Tuning a nanobody against a bacterial helix-hairpin-helix protein

The target is a bacterial helix-hairpin-helix domain-containing protein, or possibly one domain of it: MEPSNLLPDREKASDMPNVGKPATRALTAAGYVQLEQFTKLTEAEVLKLHGVGPKAIRIIREALAANGQSFAE

The binder starts as this nanobody: QVQLVESGGGLVQAGGSLRLSCAASGFTFSINDMGWYRQAPGKQRELVAAIYSDGDPLYADFVEGRFTISRGNAKNTVYLQMNSLSVEDTAVYYCATWPPDNDSGDPGYWGQGTQVTVSS

Predicted starting complex, target first:
Amino acid sequence: MEPSNLLPDREKASDMPNVGKPATRALTAAGYVQLEQFTKLTEAEVLKLHGVGPKAIRIIREALAANGQSFAE
Amino acid sequence: QVQLVESGGGLVQAGGSLRLSCAASGFTFSINDMGWYRQAPGKQRELVAAIYSDGDPLYADFVEGRFTISRGNAKNTVYLQMNSLSVEDTAVYYCATWPPDNDSGDPGYWGQGTQVTVSS
């Protein structure tokens, strides 16, 4: 089922790694819900979000690397 | 019991340098990520720099290459070398730690802070 009740920005949370609830909330509130979006951001930019700490950054970095991608420089 | 004790703060003229130290005890330092935060009056506390247990650093964008975080695991100490200081760096600087099982952005423990005051 599932029709169209799946919102575009919600389909995305499904490709994000588990970064814990505080980091997930901060990222979602800032509009970062798909892993590919982080290729346009530096680690420092994401680190500014309250709730995002070094562990979340490393988790995202590793998920990007698994797709052959990286944070912007 | 976990203790984080900062030192090295003080008054410095703009353009000057300070080196902060944080002596840690009461936990296994070598497996914890460590960090420095700062809080200026009337502002929220913000991350300045973090250093992973393996020594890899991360910096906030406002650092702009002026600060260097480092750790001496044999001494259970994390450092922040601050160069080219400006008035906007005036704040209380806090040492913090994330235990390895912490999956959130917030540190598990904090020091009492050391004042850095930059005069023009």

The site centres on the target's loop from H50 to G53 and the following helix, which presents P54, A56 and I57 alongside positively charged K55, R58 and R61. Target V19, P22, L47 and K48 flank it.

All structures and effects here come from computation, and none has been measured in an experiment. Numbering is sequential along each chain and follows no antibody scheme. Residues are the nanobody's unless marked as the target's. Each round edits the baseline, the best design so far.

Round 1. What follows from D to R at position 33 and D to N at position 103? D33, in CDR1, has no stable contact, while D103, in CDR3, grazes target V19 and G20.

Result: The modelled interface deteriorates sharply, leaving no reliable pose. The added positive charge may suit this basic site poorly.

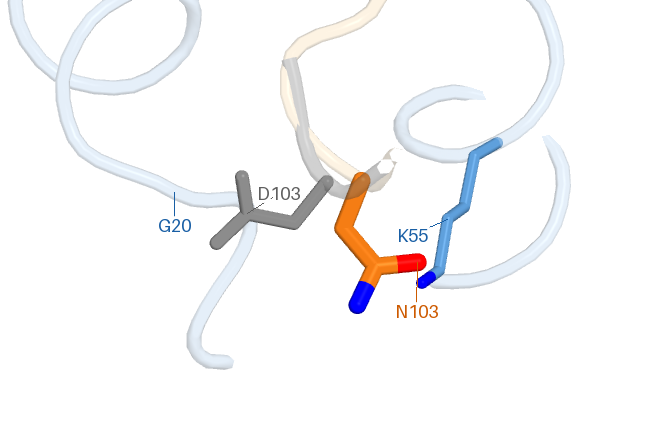
D to N at position 103, overlaid on the earlier pose, with the old side chain gray, the new one orange and target G20 and K55 blue. Throughout, dashed lines are the polar contacts of just the one model drawn; some don't hold up in repeat predictions, and the text doesn't count them.

Round 2. What about Y to A at position 52 and D to S at position 101? Y52, in CDR2, lies against target P54 and R58 and hydrogen-bonds to the proline's backbone. D101, in CDR3, brushes target K55.

Result: Predicted affinity is lower. S101 makes a backbone hydrogen bond to target K55, but A52 reaches only target R58, so uncovering the proline is a plausible cost.

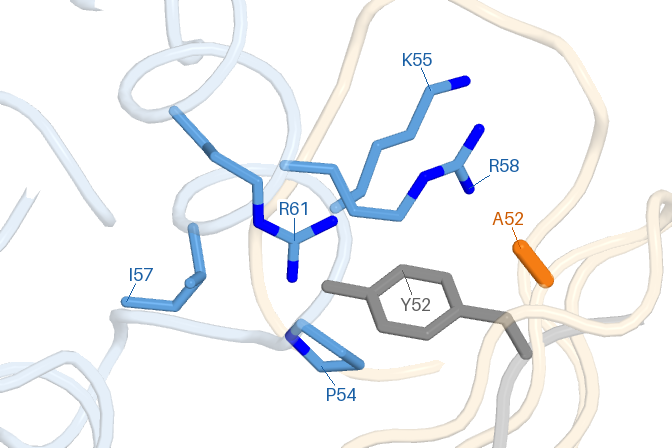
Y to A at position 52, beside target P54 and R58.

Round 3. How do Y to Q at position 52, W to I at position 98 and S to Q at position 104 fare? Y52 and CDR3's W98 both rest on target P54, and S104 skims target P22 and G51.

Result: The modelled interaction gets much weaker, with no dependable pose. Removing both aromatic rings from around the proline may be responsible.

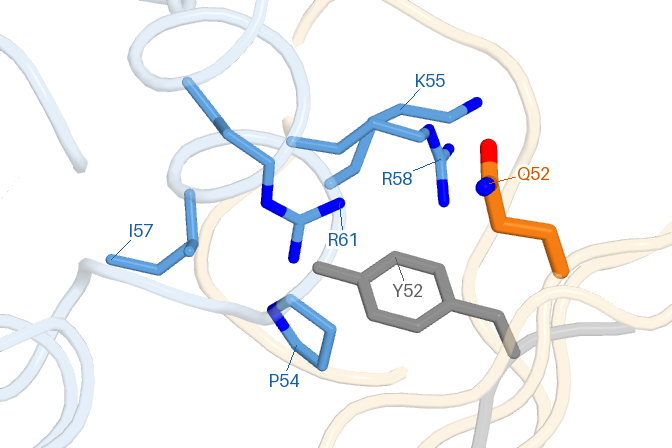
Y to Q at position 52, near target P54 and R58.

Round 4. What comes of Y to H at position 52 and G to A at position 105? Y52 meets target P54 and R58, while G105, in CDR3, lightly touches target G51, V52 and G53.

Result: The modelled interface deteriorates. H52 keeps the tyrosine's contacts and A105 rests against target G51 and V52, so the contacts do not explain the loss.

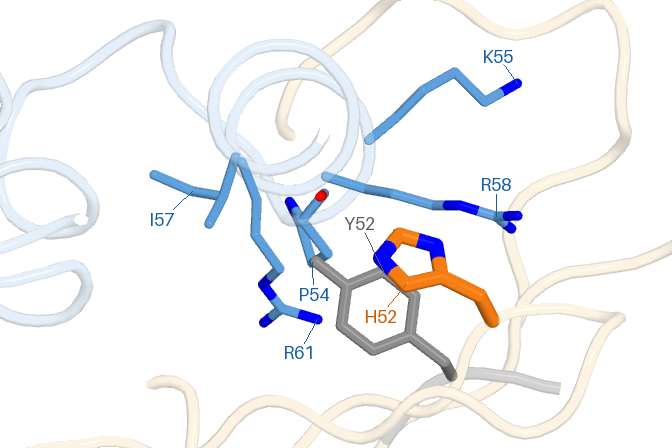
Y to H at position 52, with target P54 and R58.

Round 5. What happens in CDR2 with D to E at position 56 and L to M at position 58? D56 forms a salt bridge with target R61, and L58 contacts target E43, L47, P54 and I57.

Result: Predicted affinity is higher, and both edits enter the baseline. E56 pairs with both target R58 and R61, probably through its longer reach, while M58 rests on target L47 and I57. S104 and D106 gain hydrogen bonds to the backbone of target V19 and G51 respectively, though P100 loses its bond to target K55. Either edit could contribute.

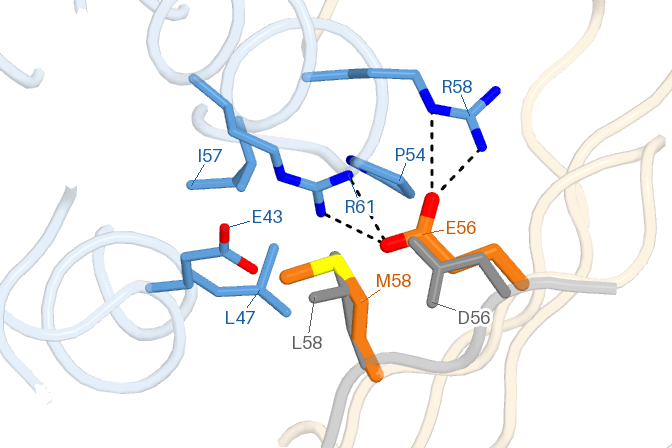
D to E at position 56 and L to M at position 58, facing target L47, I57, R58 and R61.

Round 6. What do M to N at position 58 and G to K at position 105 do? M58 covers target L47 and I57, and G105 grazes target P22 and the central loop.

Result: Predicted affinity is far lower, and no trustworthy pose emerges. Asparagine may be too polar for the hydrophobic patch, and lysine may crowd the loop.

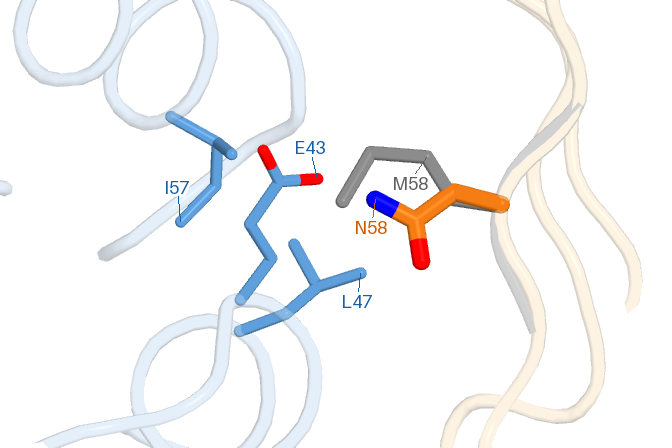
M to N at position 58, overlaid on the earlier pose near target L47 and I57.

Round 7. How about Y to M at position 52 and G to I at position 105? Y52 leans on target P54 and R58, while G105 skirts the target's central loop.

Result: The modelled interface deteriorates greatly. M52 retains only target R58, and I105 presses on target P22 and G51. The pose shifts, perhaps to fit the branched isoleucine, and E56 loses its salt bridge to target R58. New hydrogen bonds from CDR3 to target N18 and K55 apparently cannot compensate.

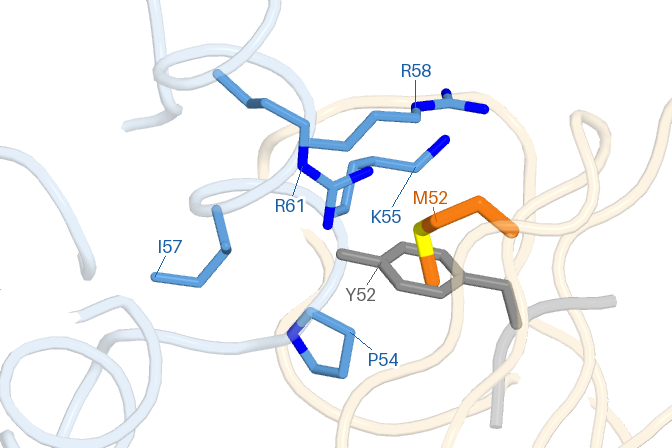
Y to M at position 52, beside target P54 and R58.

Round 8. What is the effect of D to Y at position 33 and G to D at position 105? In this baseline D33 forms a salt bridge with target K55, and G105 just reaches the central loop.

Result: The modelled interaction gets weaker. D105 hydrogen-bonds to the backbone of target G53, K55 and A56, but S104 and D106 lose their hydrogen bonds, and Y33 touches target K55 without pairing its charge. These losses seem to outweigh the gains.

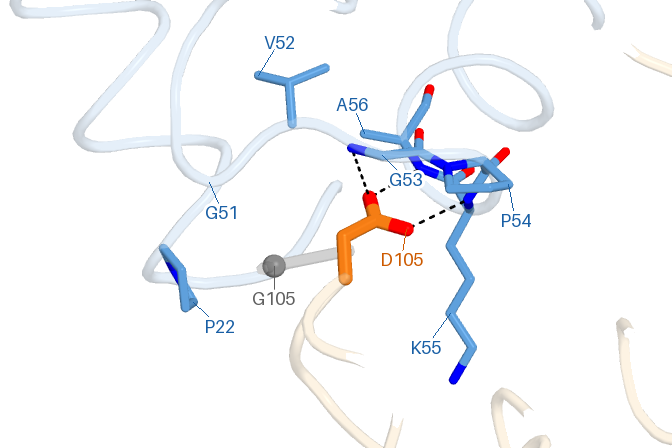
G to D at position 105, with target P22 and G51 through A56.

Round 9. Where do Y to L at position 52 and N to E at position 102 lead? Y52 contacts target P54 and R58, including its hydrogen bond, while N102, in CDR3, has no regular partner.

Result: The modelled interface improves, and both edits are kept. L52 touches the same two residues without the hydrogen bond, which therefore looks dispensable. E102 has no lasting contact. Leucine may fit better, or the extra negative charge may complement the site from a distance.

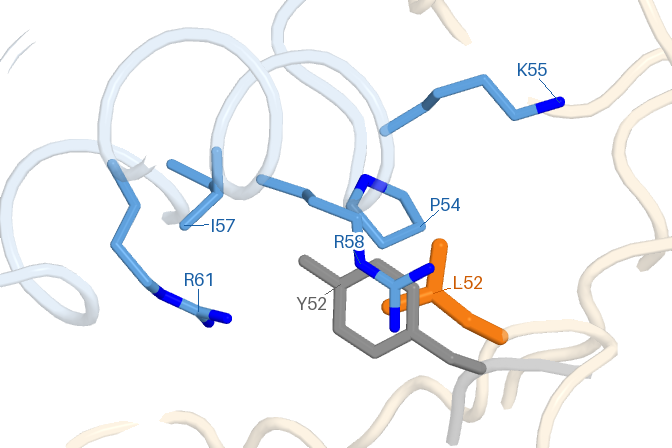
Y to L at position 52, near target P54 and R58.

Round 10. Do I to D at position 31 and N to H at position 32 matter? Neither CDR1 residue has a stable contact with the target.

Result: Predicted affinity is essentially unchanged, and the baseline stays. The new residues also find no partner, which probably explains it.

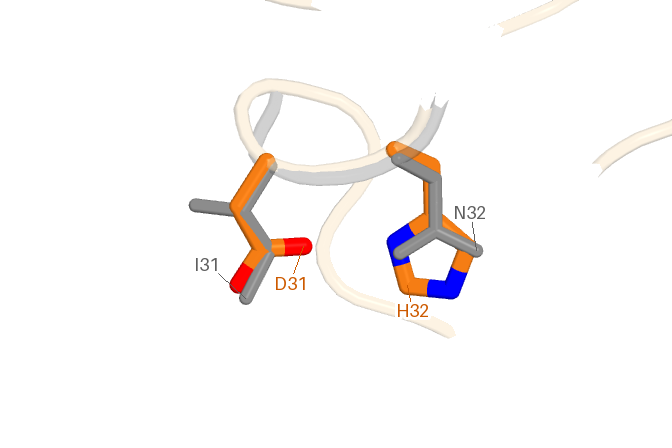
I to D at position 31 and N to H at position 32, with no target residue close enough to draw.

Round 11. What about P to E at position 99 and S to R at position 104, in CDR3? P99 has no steady partner. S104 sits against target K55 and A56 and shares a backbone-to-backbone hydrogen bond with target G53.

Result: The modelled interaction stays about the same, so neither edit is kept. E99 remains free, while R104 reaches target N18, V19 and I59. The backbone bond survives, which may explain the tolerance for such a different side chain.

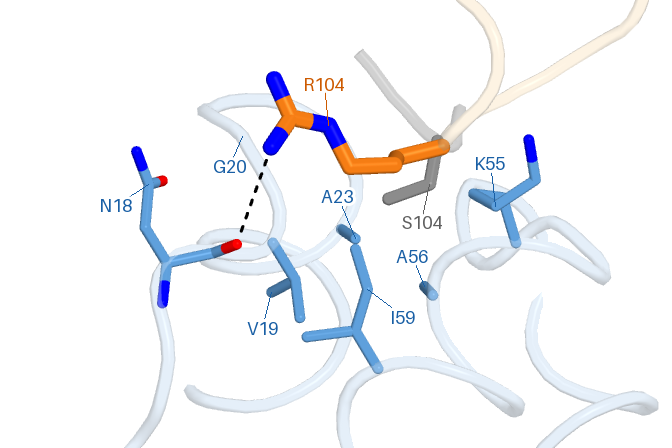
S to R at position 104, among target N18, V19, K55, A56 and I59.

Round 12. How do E to Y at position 56, M to Y at position 58 and S to A at position 104 fare? E56 pairs with target R58 and R61, though near the like charge of target E43. M58 now touches target P54 and I57, and S104 meets target G53, K55 and A56.

Result: The modelled interface deteriorates severely, and the nanobody cannot be placed with confidence. Lost salt bridges and two bulky rings are plausible causes.

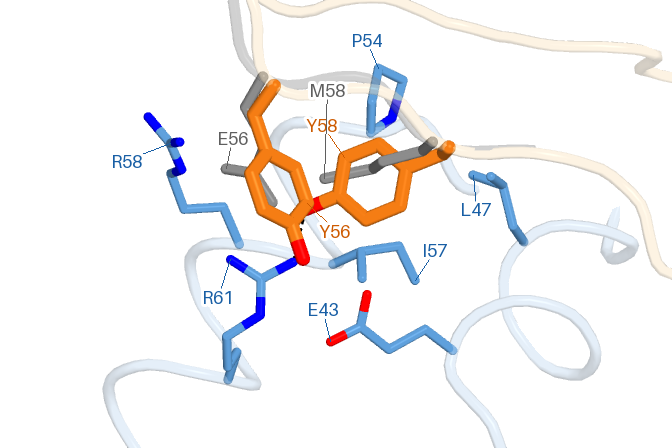
E to Y at position 56 and M to Y at position 58, near target I57, R58 and R61.

Round 13. What follows from N to H at position 32, W to Y at position 98 and P to G at position 100? N32 has no lasting contact, W98 rests on target P54, and P100 brushes target K55.

Result: The modelled interaction gets stronger, and all three edits join the baseline. Y98 stays on target P54 and D33 now touches it too, although framework D61 loses its salt bridge to target K48. H32 and G100 make no stable contact. A smaller ring and a more flexible CDR3 may let the nanobody settle around the proline.

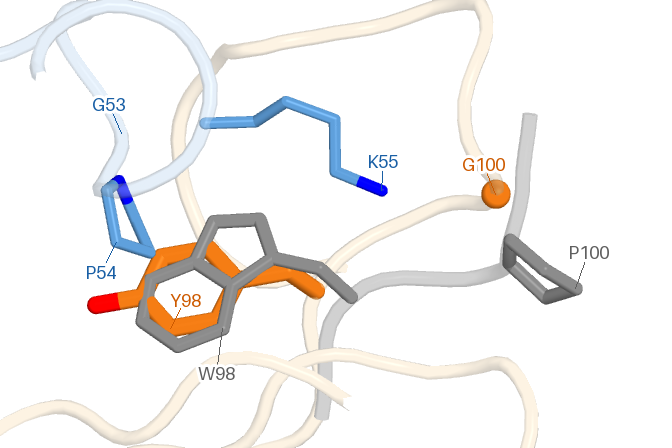
W to Y at position 98 and P to G at position 100, beside target G53, P54 and K55.

Round 14. What comes of D to E at position 33 and D to Y at position 101? D33 touches target P54 and pairs with target K55, which D101 grazes.

Result: Predicted affinity is lower. E33 touches both residues but lacks the salt bridge, Y101 has no steady partner, and D103 leaves target P22. The bridge may depend on aspartate's shorter length.

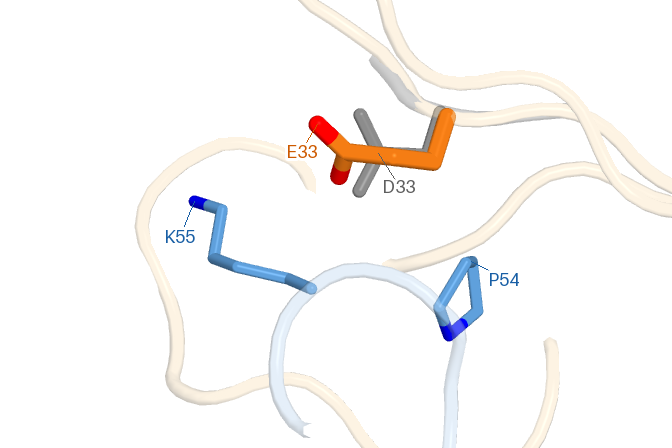
D to E at position 33, with target P54 and K55.

Round 15. What happens with D to G at position 33 and Y to F at position 98? Both old residues contact target P54, and D33 also bridges to target K55.

Result: The modelled interaction gets far weaker. F98 still meets the proline, whereas G33 loses both contacts. The missing aspartate is the likelier cause, though the tyrosine's hydroxyl may also matter.

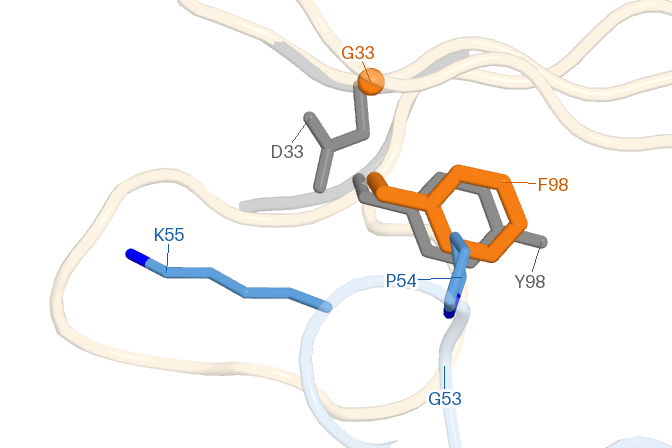
D to G at position 33 and Y to F at position 98, near target P54 and K55.

Round 16. How about L to F at position 52 and E to D at position 56? L52 lies against target P54 and R58, and E56 pairs with target R58 and R61.

Result: Predicted affinity is much lower. F52 and D56 keep the same partners, salt bridges included, so the contacts leave this drop unexplained.

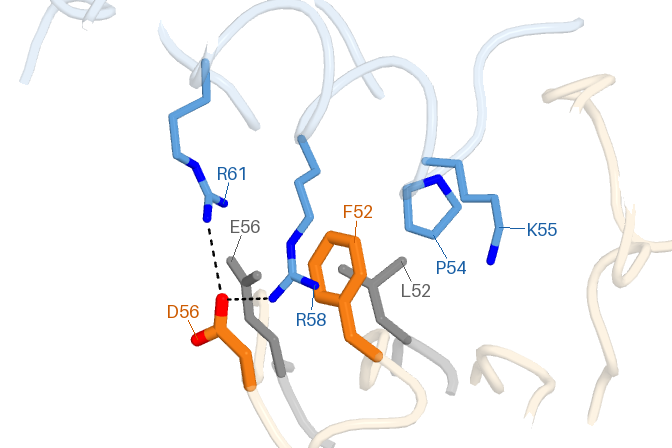
L to F at position 52 and E to D at position 56, facing target P54, R58 and R61.

Round 17. What do D to E at position 33, Y to E at position 98 and D to W at position 101 do? D33 and Y98 flank target P54, while target K55 pairs with D33 and brushes D101.

Result: The modelled interface deteriorates markedly, and the pose shifts. W101 reaches target N18 through K21 and I59. E33 and E98 touch the proline, but the salt bridge is gone, and D103 and S104 lose packing. The tryptophan may pull CDR3 out of place.

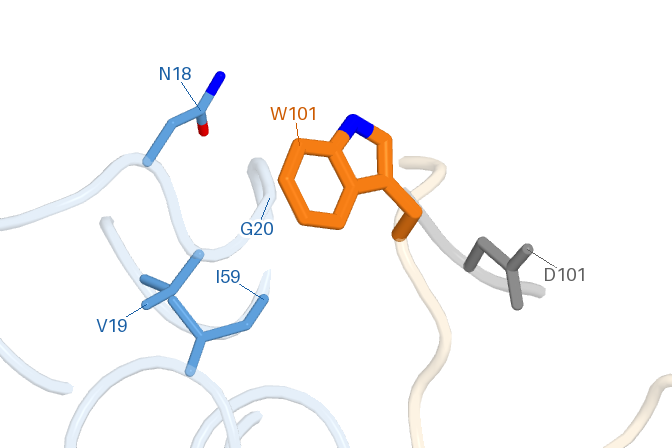
D to W at position 101, with the old binder overlaid on the new pose near target N18, V19, G20 and I59.

Round 18. Where do D to W at position 54 and D to L at position 103 lead? D54, in CDR2, forms a salt bridge with target R58, and D103 rests on target P22.

Result: Predicted affinity is far lower. W54 lies against target R58, which loses its bridges to both positions 54 and 56, and L103 meets target V19, G20 and K55. Nonpolar contact seems a poor substitute for charge pairing here.

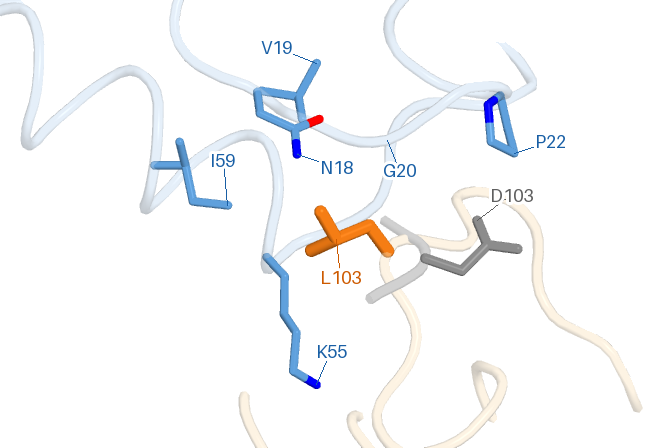
D to L at position 103, among target V19, G20, P22 and K55.

Round 19. What is the effect of D to P at position 33, Y to F at position 59 and Y to F at position 98? D33 pairs with target K55 and, like Y98, touches target P54. Y59, in CDR2, skims target A44.

Result: The modelled interaction gets weaker. P33 contacts target P54 and K55, F98 meets target G53 and P54, and F59 keeps the same light touch. Proline cannot form the salt bridge, which is a likely cost.

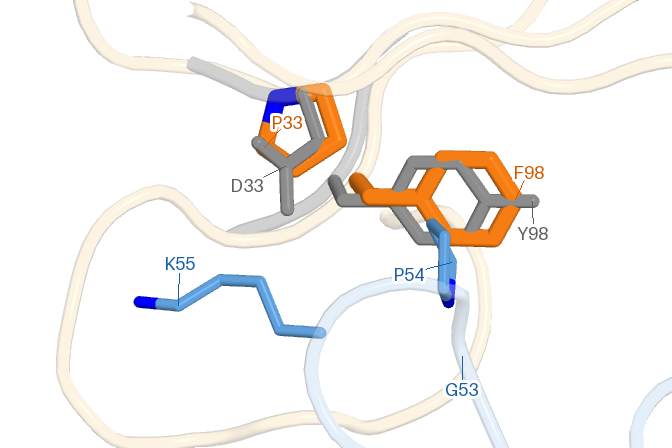
D to P at position 33 and Y to F at position 98, with target G53, P54 and K55.

The best design is the baseline from round 13, carrying H32, L52, E56, M58, Y98, G100 and E102. Its interface is confidently modelled, and its predicted affinity is far higher than at the start.

Its sequence is: QVQLVESGGGLVQAGGSLRLSCAASGFTFSIHDMGWYRQAPGKQRELVAAILSDGEPMYADFVEGRFTISRGNAKNTVYLQMNSLSVEDTAVYYCATYPGDEDSGDPGYWGQGTQVTVSS

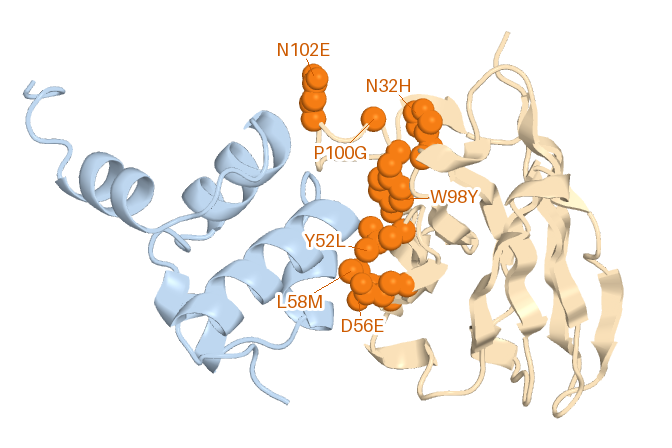
The final complex, with the target pale blue, the nanobody pale orange and side chains that differ from the start as orange spheres.

What does this target want from a binder? Since edits always come in groups, each position's preference is an inference. The predictions favor enclosing target P54 with A50, leucine at 52, tyrosine at 98 and a flexible nonpolar methionine at 58, which also covers target L47 and I57. Around that core they favor acids of suitable length: aspartate at 33 for target K55, aspartate at 54 for target R58, and glutamate at 56 for target R58 and R61. In CDR3, D103 rests on target P22, while S104 and D106 hydrogen-bond to the central loop's backbone, with glycine preferred between them.

The predictions disfavor replacing those three charge-paired acids, adding a side chain at 105, or uncovering target P54. Extra contacts at the site's edge do not appear to repay a lost salt bridge to target K55 or R58.